LolA is the carrier protein that ferries lipoproteins across the periplasm to the bacterial outer membrane, and the target here was LolA from Fusobacteriales. Its binding site spanned strands, loops and helices, mixing aromatic and aliphatic side chains with charges of both signs.

Target sequence: MKKIFIFLFLSILSFTNSDKILNQEFLLSHLNFENIKVYEKYKKVHARKAIEGEEILTITKDGIETKNIAKKNNVVVKNLTDAKEMYIMSEEKFNKRYKFIENFDEFWSIYIPIGKVKAIKVDENILTLLNIEDKTKTFFITAAWGENMIVKLNDFLVTPLDNSEVYRIAEHEFFETYK

The starting design was a minibinder of 76 residues: MSNAELFARFQALLDAAKDDDERQRIKRYLRRVLAQRANPDVDQDPDPPFDEDFSPAILSAFSPEERQRALALLNR

This is the structural model for those sequences.
Amino acid sequence: MKKIFIFLFLSILSFTNSDKILNQEFLLSHLNFENIKVYEKYKKVHARKAIEGEEILTITKDGIETKNIAKKNNVVVKNLTDAKEMYIMSEEKFNKRYKFIENFDEFWSIYIPIGKVKAIKVDENILTLLNIEDKTKTFFITAAWGENMIVKLNDFLVTPLDNSEVYRIAEHEFFETYK
Amino acid sequence: MSNAELFARFQALLDAAKDDDERQRIKRYLRRVLAQRANPDVDQDPDPPFDEDFSPAILSAFSPEERQRALALLNR
């Protein structure tokens, strides 16, 4: 019985001495999103109207596959990355999130995404604002769904235009999507 | 593939991840797949920088056991 308590006690101490974890309330109250730069999505996709009943296979770089059966008024969207991932979405959502540019061929057309975020690059001044004293260490933020996201210097802290929540995006991934 | 098999594959990917950047990329894919499975009619953003379409409601679509498992993977 005493040995079990000792192991639990050591485990608890390990957690209290780990990296700093910041919650949404702290982030939203300490990050000033007034006059923060607004970024826009810019990467084009190919898209076409789905054929009802067609099977769309989405494959990650790591070989994980998902299969979706297209329904009436679905749109097939093809990423223009090397993997050329394909996805489906409702026509209603697609029309809200994408703007037509031009036809590509008989079936595919080119679209640009519509999307804006506010974002703050994590520099030393931001670390100070968040009470992070060790500028060389990573810290964590807890996303609205309970995931602890690691944050490093030069990452971006991103919020929707309504300032409802804060997320983390790595610097290189941020600029692959926004400009 | 079942949710249990999916979670096992993501566990193996996370166990094999070499650094924090790879781990975060794997978690981004996991969030996409969770959103899709929570509602098969839910759209995916083919280039989501983060989780514009992910929310606590996505996790509530899973059983308590599956939700706990998914969060454990997301917190690796």
């Amino acid at each position: 019985m005493k040995k079990i308590f000792i192991f639990l006690f050591l485990s608890i101490l390990s957690f209290t001495n780990s990296d700093k974890i910041l919650n949404q309330e702290f982030l939203l109250s300490h990050l000033n999103f007034e006059n923060i730069k607004v970024y826009e999505k810019y990467k084009k996709v190919h898209a076409r109207k789905a054929i009802e009943g067609e099977e769309i296979l989405t494959i990650t770089k790591d070989g994980i596959e998902t299969k979706n059966i297209a329904k009436k008024n679905n749109v097939v969207v093809k990423n223009l990355t090397d993997a050329k991932e394909m996805y489906i979405m409702s026509e209603e959502k697609f029309n809200k999130r994408y703007k037509f540019i031009e036809n590509f061929d008989e079936f595919w057309s080119i679209y640009i995404p519509i999307g804006k975020v506010k974002a703050i690059k994590v520099d030393e001044n931001i670390l100070t604002l968040l009470n992070i004293e060790d500028k060389t260490k990573t810290f964590f933020i807890t996303a609205a769904w309970g995931e602890n996201m690691i944050v490093k210097l030069n990452d971006f802290l991103v919020t929707p235009l309504d300032n409802s929540e804060v997320y983390r995006i790595a610097e290189h991934e941020f600029f692959e999507t926004y400009k | 593939m079942s949710n249990a098999e999916l979670f096992a594959r993501f566990q193996a990917l996370l166990d094999a991840a070499k650094d924090d950047d790879e781990r975060q990329r794997i978690k981004r894919y996991l969030r996409r797949v969770l959103a899709q499975r929570a509602n098969p009619d839910v759209d995916q953003d083919p280039d989501p920088p983060f989780d514009e379409d992910f929310s606590p409601a996505i996790l509530s679509a899973f059983s308590p056991e599956e939700r706990q498992r998914a969060l454990a993977l997301l917190n690796r």

All structures and binding effects described here were predicted by computation, and none was measured.

The binder had four helices, with a long acidic loop between the second and third. Helix 2 made salt bridges to the target's E147, K152 and E173, while the loop paired with K41, K93 and R97 and lay against Y87, W145 and Y167. Helices 3 and 4 met the target segment from A144 to N148.

## Mutant 1: D43T+L74R

The predicted effect of D43T+L74R on the starting design was strongly negative. In the binder's loop, D43 had rested against the target's M89, S90 and K93 and hydrogen-bonded to both the side chain and backbone of S90. L74, in helix 4, had touched the target's E147. The mutant could not be placed reliably, and the damage could not be assigned to either substitution.

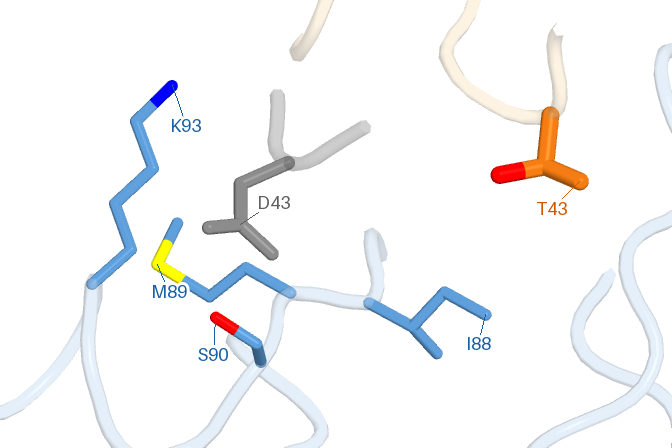
D43T is overlaid on the earlier pose near target residues M89, S90 and K93, with the old side chain gray, the new one orange and the target's residues blue. Throughout, dashed lines are the polar contacts of just the one model drawn; the description keeps to bonds found in a majority of the models.

## Mutant 2: Y29R

Y29R also had a large negative predicted effect relative to the starting design. The tyrosine in helix 2 had packed against the target's T60, and with arginine there no dependable binding mode emerged. A flexible, charged side chain was probably a poor replacement for the ring when nothing else supplied that contact.

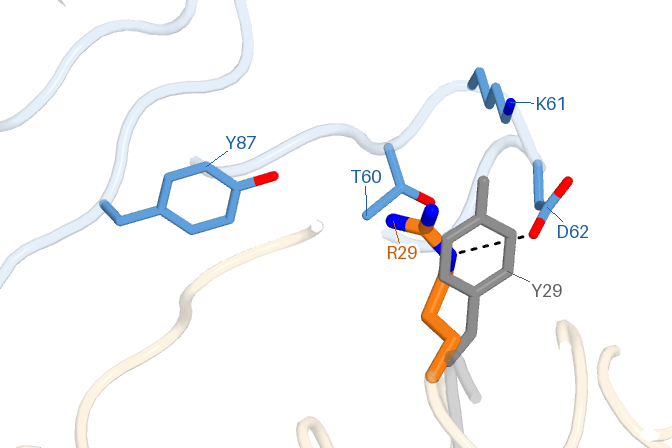
Y29R is shown with target residues T60, K61, D62 and Y87.

## Mutant 3: P56A

For P56A, the prediction was sharply negative. P56, in helix 3, had sat against the target's A144, whereas the alanine mutant had no well-defined position on LolA. Proline offers both a compact nonpolar surface and a constrained backbone, and either may have mattered. The starting design remained the current lead.

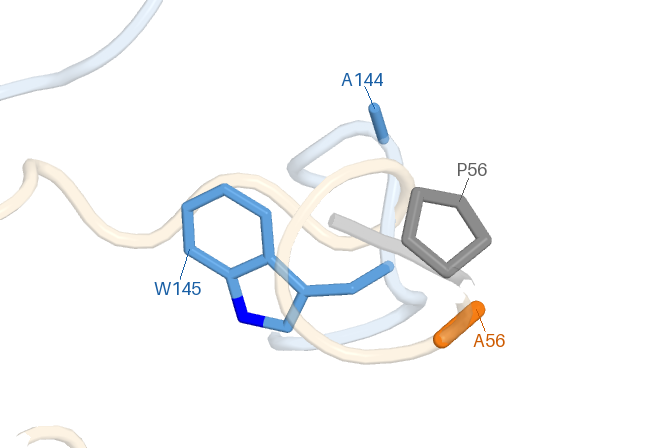
P56A is overlaid on the earlier pose beside target residues A144 and W145.

## Mutant 4: Y29R+V33Y

The pair Y29R+V33Y had a positive predicted effect and became the current lead. R29 only grazed the target's K61 and D62. One turn along helix 2, however, where valine had made no lasting contact, Y33 hydrogen-bonded to the target's T60 and packed against I64. Binder D21 and R25 gained salt bridges to target R168 and E173, respectively, while binder D45 lost its bridge to R97.

Since this mutant differed from mutant 2 only by V33Y, the new tyrosine accounted for the rescue, plausibly by restoring a hold on T60. Whether R29 itself was useful remained open.

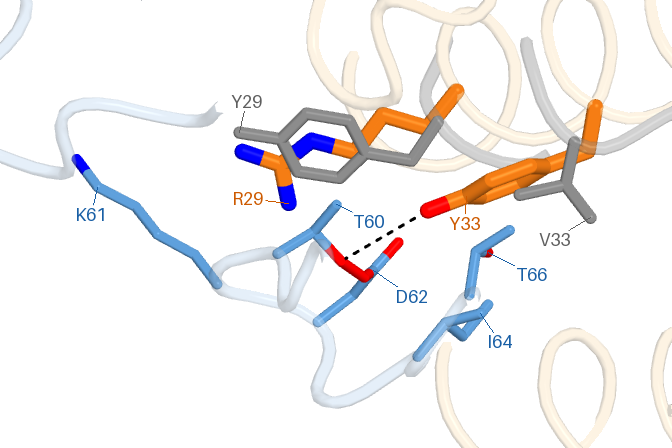
Y29R+V33Y is shown with target residues T60, K61, D62 and I64.

## Mutant 5: D47N+I58T

With D47N+I58T the predicted effect was again positive, and both substitutions were carried forward. In the loop, D47 had placed a negative charge close to the target's E85, whereas the neutral N47 made light contact with it. Position 58, in helix 3, had no consistent target contact before or after. Binder Y33 gained a hydrogen bond to target D62, and binder R25 lost its salt bridge. Relief of charge repulsion was a reasonable explanation, although an indirect contribution from T58 could not be excluded.

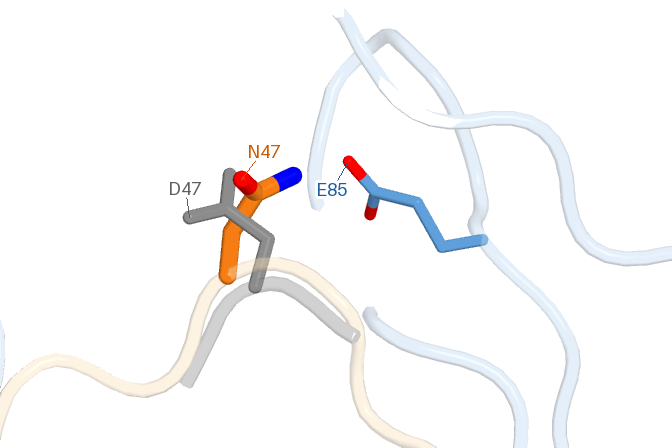
D47N is shown beside the target's E85.

## Mutant 6: D41P

D41P was essentially neutral in its predicted effect and was not retained. The loop backbone at D41 had hydrogen-bonded to the target's K93, but the binder shifted and the proline merely brushed N68. Binder D43 gained hydrogen bonds to target S90, while binder D45 lost its contacts with N79 and Y87. These gains and losses may have roughly cancelled.

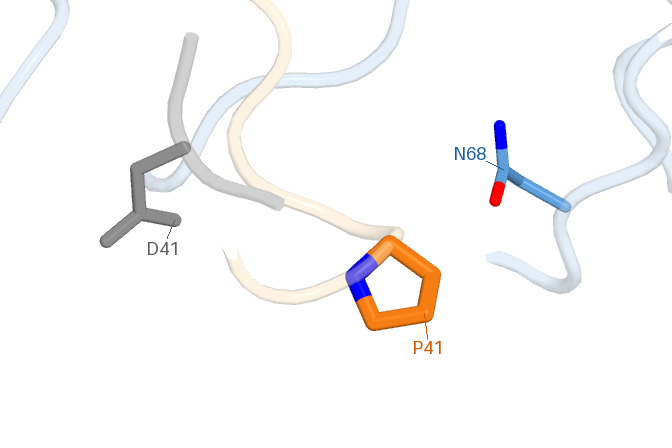
D41P is shown near the target's N68, with the old binder overlaid on the new pose.

## Mutant 7: Q24F+P56S

Against the current lead, Q24F+P56S had a negative predicted effect. In helix 2, Q24 had packed against the target's I150 and R168, whereas F24 lay against the acidic E173, an unpromising partner for a nonpolar ring. The small, polar S56 kept only a faint touch on the target's A144 and W145, where proline had packed. Either change could have contributed.

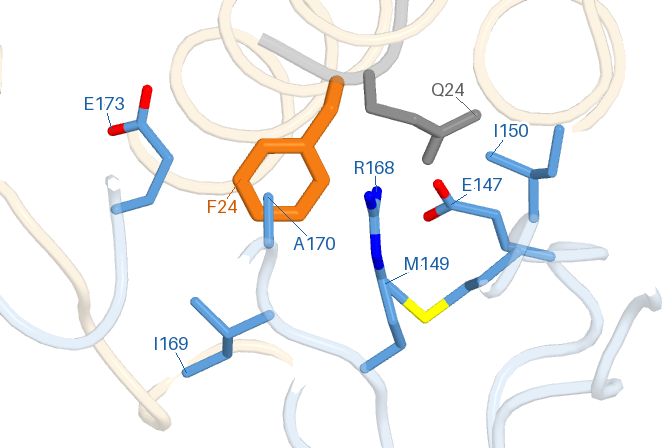
Q24F is shown among target residues I150, R168 and E173.

## Mutant 8: Q44F+P56I

A strongly negative predicted effect followed Q44F+P56I. The loop's Q44 had leaned on the target's Y87, and P56 on A144 and W145. No trustworthy model of the mutant complex was obtained. The result fitted a preference for proline at position 56, but the phenylalanine may also have been harmful.

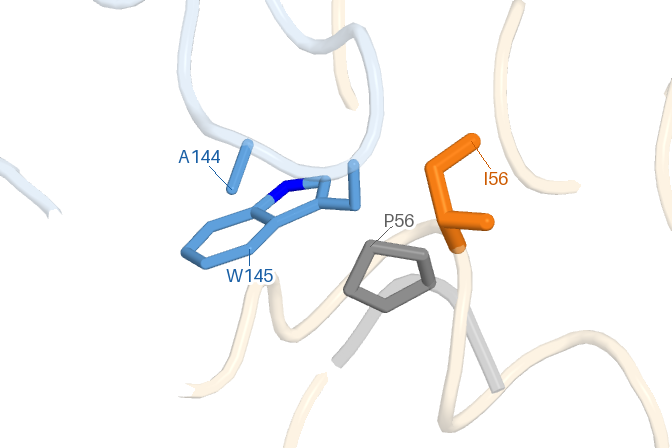
P56I is overlaid on the earlier pose next to target residues A144 and W145.

## Mutant 9: F54L

The predicted effect of F54L was large and negative. Both side chains at this loop position packed against the target's W145, but in the mutant the neighbouring binder residue D53 lost its salt bridge to target R97. The flat phenyl ring probably matched the tryptophan, and positioned the loop, in a way that branched leucine could not. Conserving hydrophobicity was not enough.

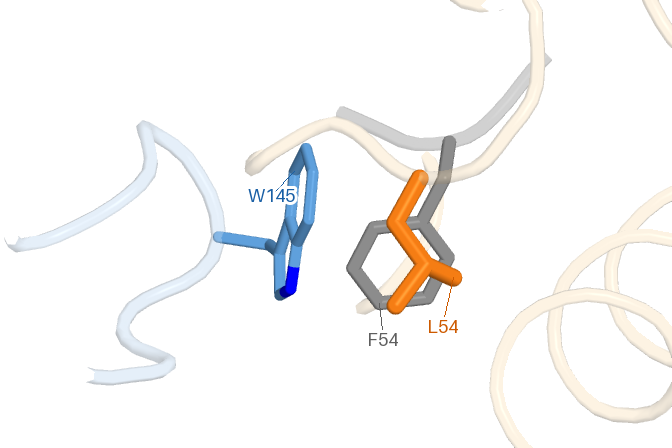
F54L is shown against the target's W145.

## Mutant 10: S55D+N75E

S55D+N75E gave a markedly negative prediction. N75, in helix 4, had hydrogen-bonded to the target backbone at G146 and N148, whereas E75 only skimmed the target's L10. In the loop, D55 lost the slight contact that serine had made with target W145. The binder moved, and its new salt bridge from K27 to target E147 did not make up the difference. Glutamate lacks the hydrogen-bond donor of asparagine's amide, which may explain part of the loss.

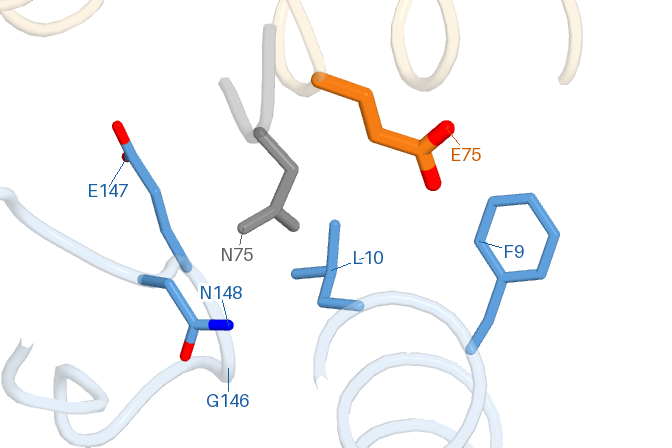
N75E is shown with target residues L10, G146, E147 and N148.

## Mutant 11: N75R

For N75R alone, the predicted effect was negative. Arginine kept a hydrogen bond to the backbone of the target's G146, packed against N148 and bonded to it through its own backbone. Farther away, binder R29 lost a salt bridge to target D62 and binder Y33 lost its hydrogen bond to the same residue, though other contacts formed. The local contacts did not readily explain the result, but the longer side chain may have disturbed the fit elsewhere.

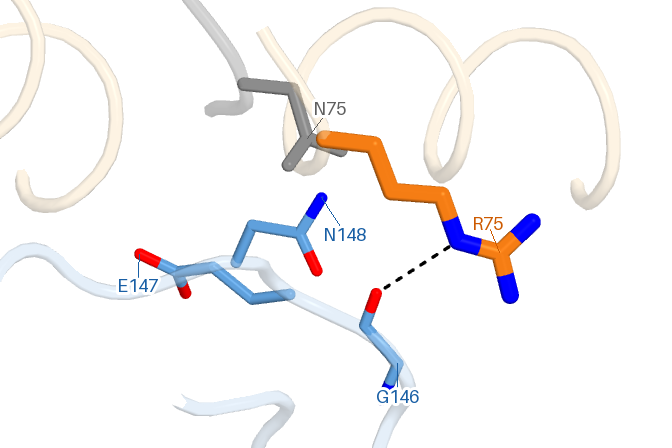
N75R is shown beside target residues G146, E147 and N148.

## Mutant 12: P49I+F54R

Combining P49I+F54R had a strongly negative predicted effect. In the loop, P49 had packed against the target's T177, while I49 scarcely reached K41. R54 still lay on the target's W145, and added contact with P160 and a salt bridge to E165. Yet the binder shifted, its D53 lost the bridge to target R97, and its P56 left A144. The same bridge had broken with F54L, suggesting again that phenylalanine supported the loop, although P49I could have shared the blame.

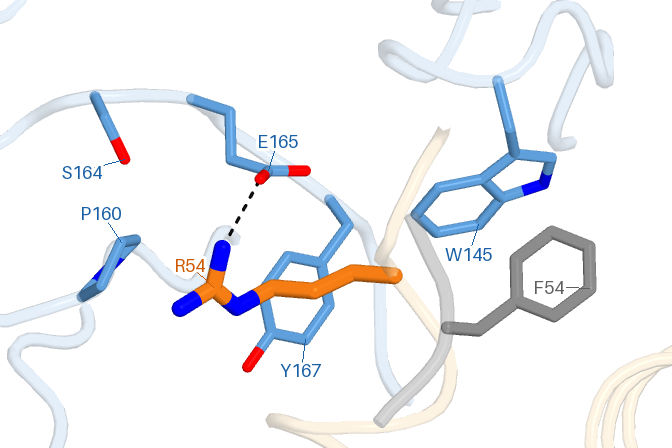
F54R is shown with target residues W145, P160 and E165.

## Mutant 13: P48D

P48D produced a positive predicted effect and was incorporated into the current lead. Proline at this loop position had made no persistent target contact, whereas aspartate formed a salt bridge with the target's K41. The binder settled differently, gaining hydrogen bonds from R31 and the P49 backbone to target Y167, and from Q36 to target N68. It gave up those from Y33 to D62 and from D41 to K93. Both the complementary charge and a less constrained backbone may have helped.

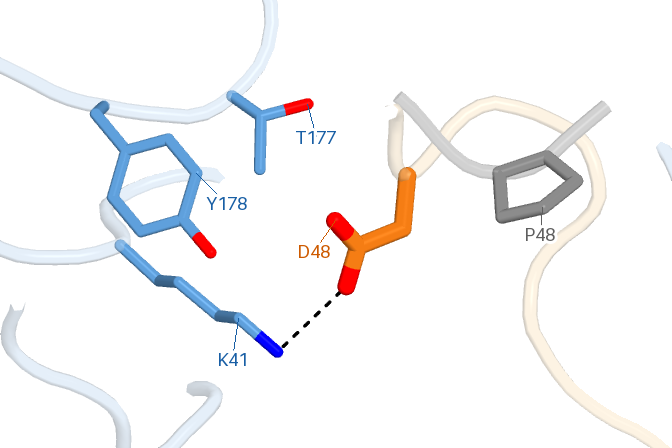
P48D is shown near target residues K41, T177 and Y178.

## Mutant 14: D45A+L71A

The prediction for D45A+L71A was heavily negative. The loop's D45 had hydrogen-bonded to the target's N79 and packed against Y87, and L71 in helix 4 had covered the target's G146. Neither alanine maintained a contact. The binder shifted and lost the hydrogen bonds recently gained by R31 and Q36. Shortening the two side chains apparently removed support at separate sites, though their individual costs were unresolved.

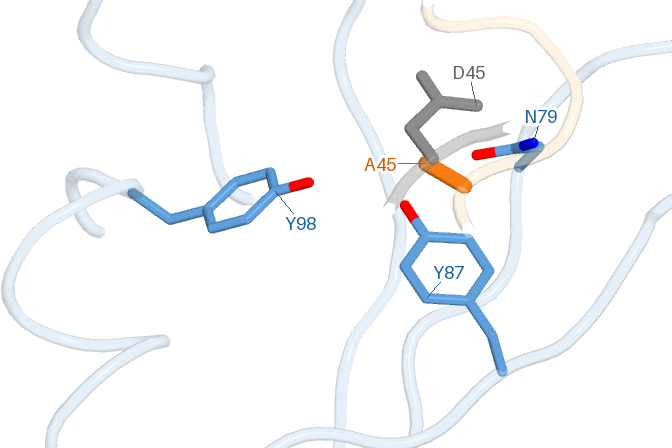
D45A is shown with target residues N79, Y87 and Y98.

## Mutant 15: D20L+Q44F

D20L+Q44F had a large negative predicted effect. D20, in helix 2, had packed against the target's I150, while the loop's Q44 lay in marginal contact with Y87 and R97. Leucine might seem a natural partner for isoleucine, but the mutant had no convincing bound arrangement from which to read a cause. Both mutants containing Q44F behaved this way, which cast suspicion on that substitution without isolating it.

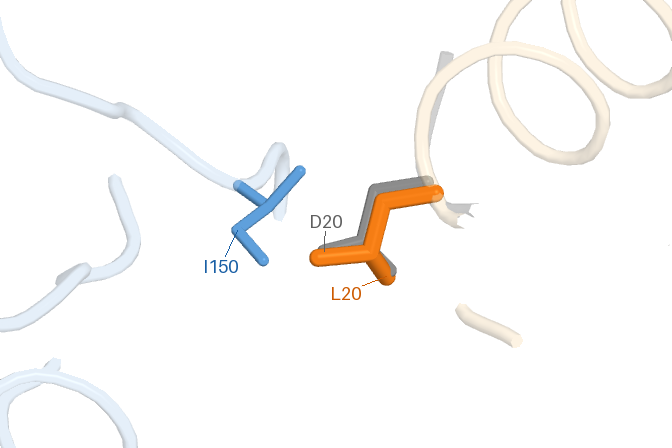
D20L is overlaid on the earlier pose beside the target's I150.

## Mutant 16: N47Q+N75S

With N47Q+N75S, the predicted effect was negative. In the loop, Q47 kept the hydrogen bond to the target's E85, packed against T81 and E85, and bonded through its backbone to T177. The shorter S75 lost asparagine's hydrogen bonds to the target backbone at G146 and N148, and binder E52 lost its salt bridge to K41. These losses probably outweighed the added contacts.

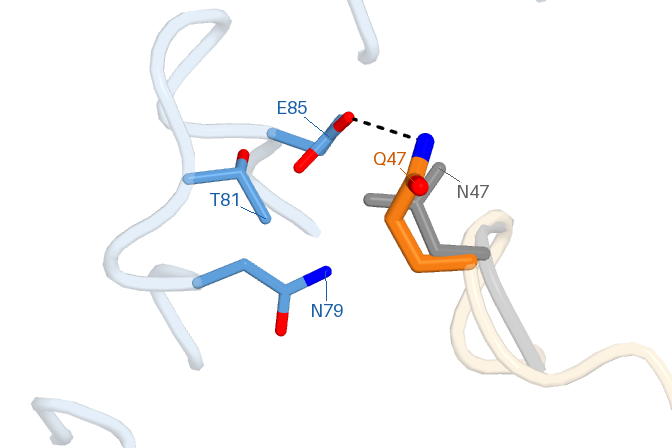
N47Q is shown with target residues N79, T81 and E85.

## The final design and the target's preferences

The best design was mutant 13, which carried Y29R+V33Y+D47N+P48D+I58T. Its predicted improvement over the start was large, and its interface was modelled with confidence.

Final sequence: MSNAELFARFQALLDAAKDDDERQRIKRRLRRYLAQRANPDVDQDPNDPFDEDFSPATLSAFSPEERQRALALLNR

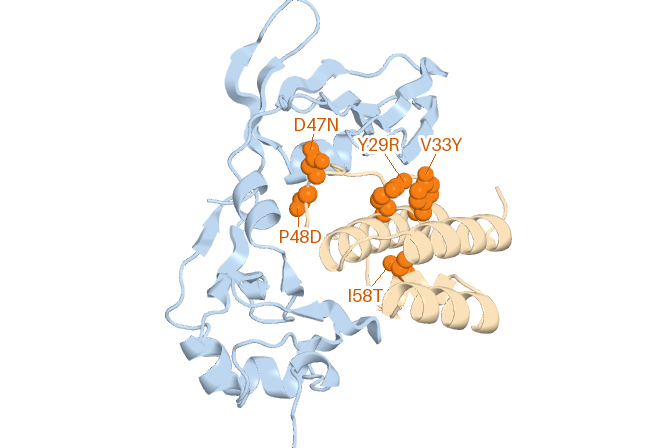
The whole final complex is shown with the target pale blue, the binder pale orange and the side chains that differ from the start as orange spheres.

The predictions favored a binder with an aromatic F54 and a compact, rigid P56 against the target's A144 and W145 patch. Even the modest substitutions F54L and P56A were very costly. At binder position 75 they favored asparagine, suited to bonding with the target backbone at G146 and N148. Arginine there fared worse, as did the double mutants containing glutamate or serine. In helix 2 they favored a tyrosine at position 29 or 33, with Y33 ultimately bonding to the backbone of the target's E65.

In the binder's loop, the preferred charge depended on the exact position. Acidic side chains at 48, 52 and 53 complemented the target's K41, K93 and R97, whereas a neutral amide at 47 appeared to suit the neighbourhood of E85. Evidence from double mutants also supported, less firmly, keeping the binder's D45, P49 and L71 and avoiding phenylalanine at 44. Overall, the predictions favored recruiting side chains that made no steady contact, and disfavored trading established packing or backbone hydrogen bonds for a new contact elsewhere.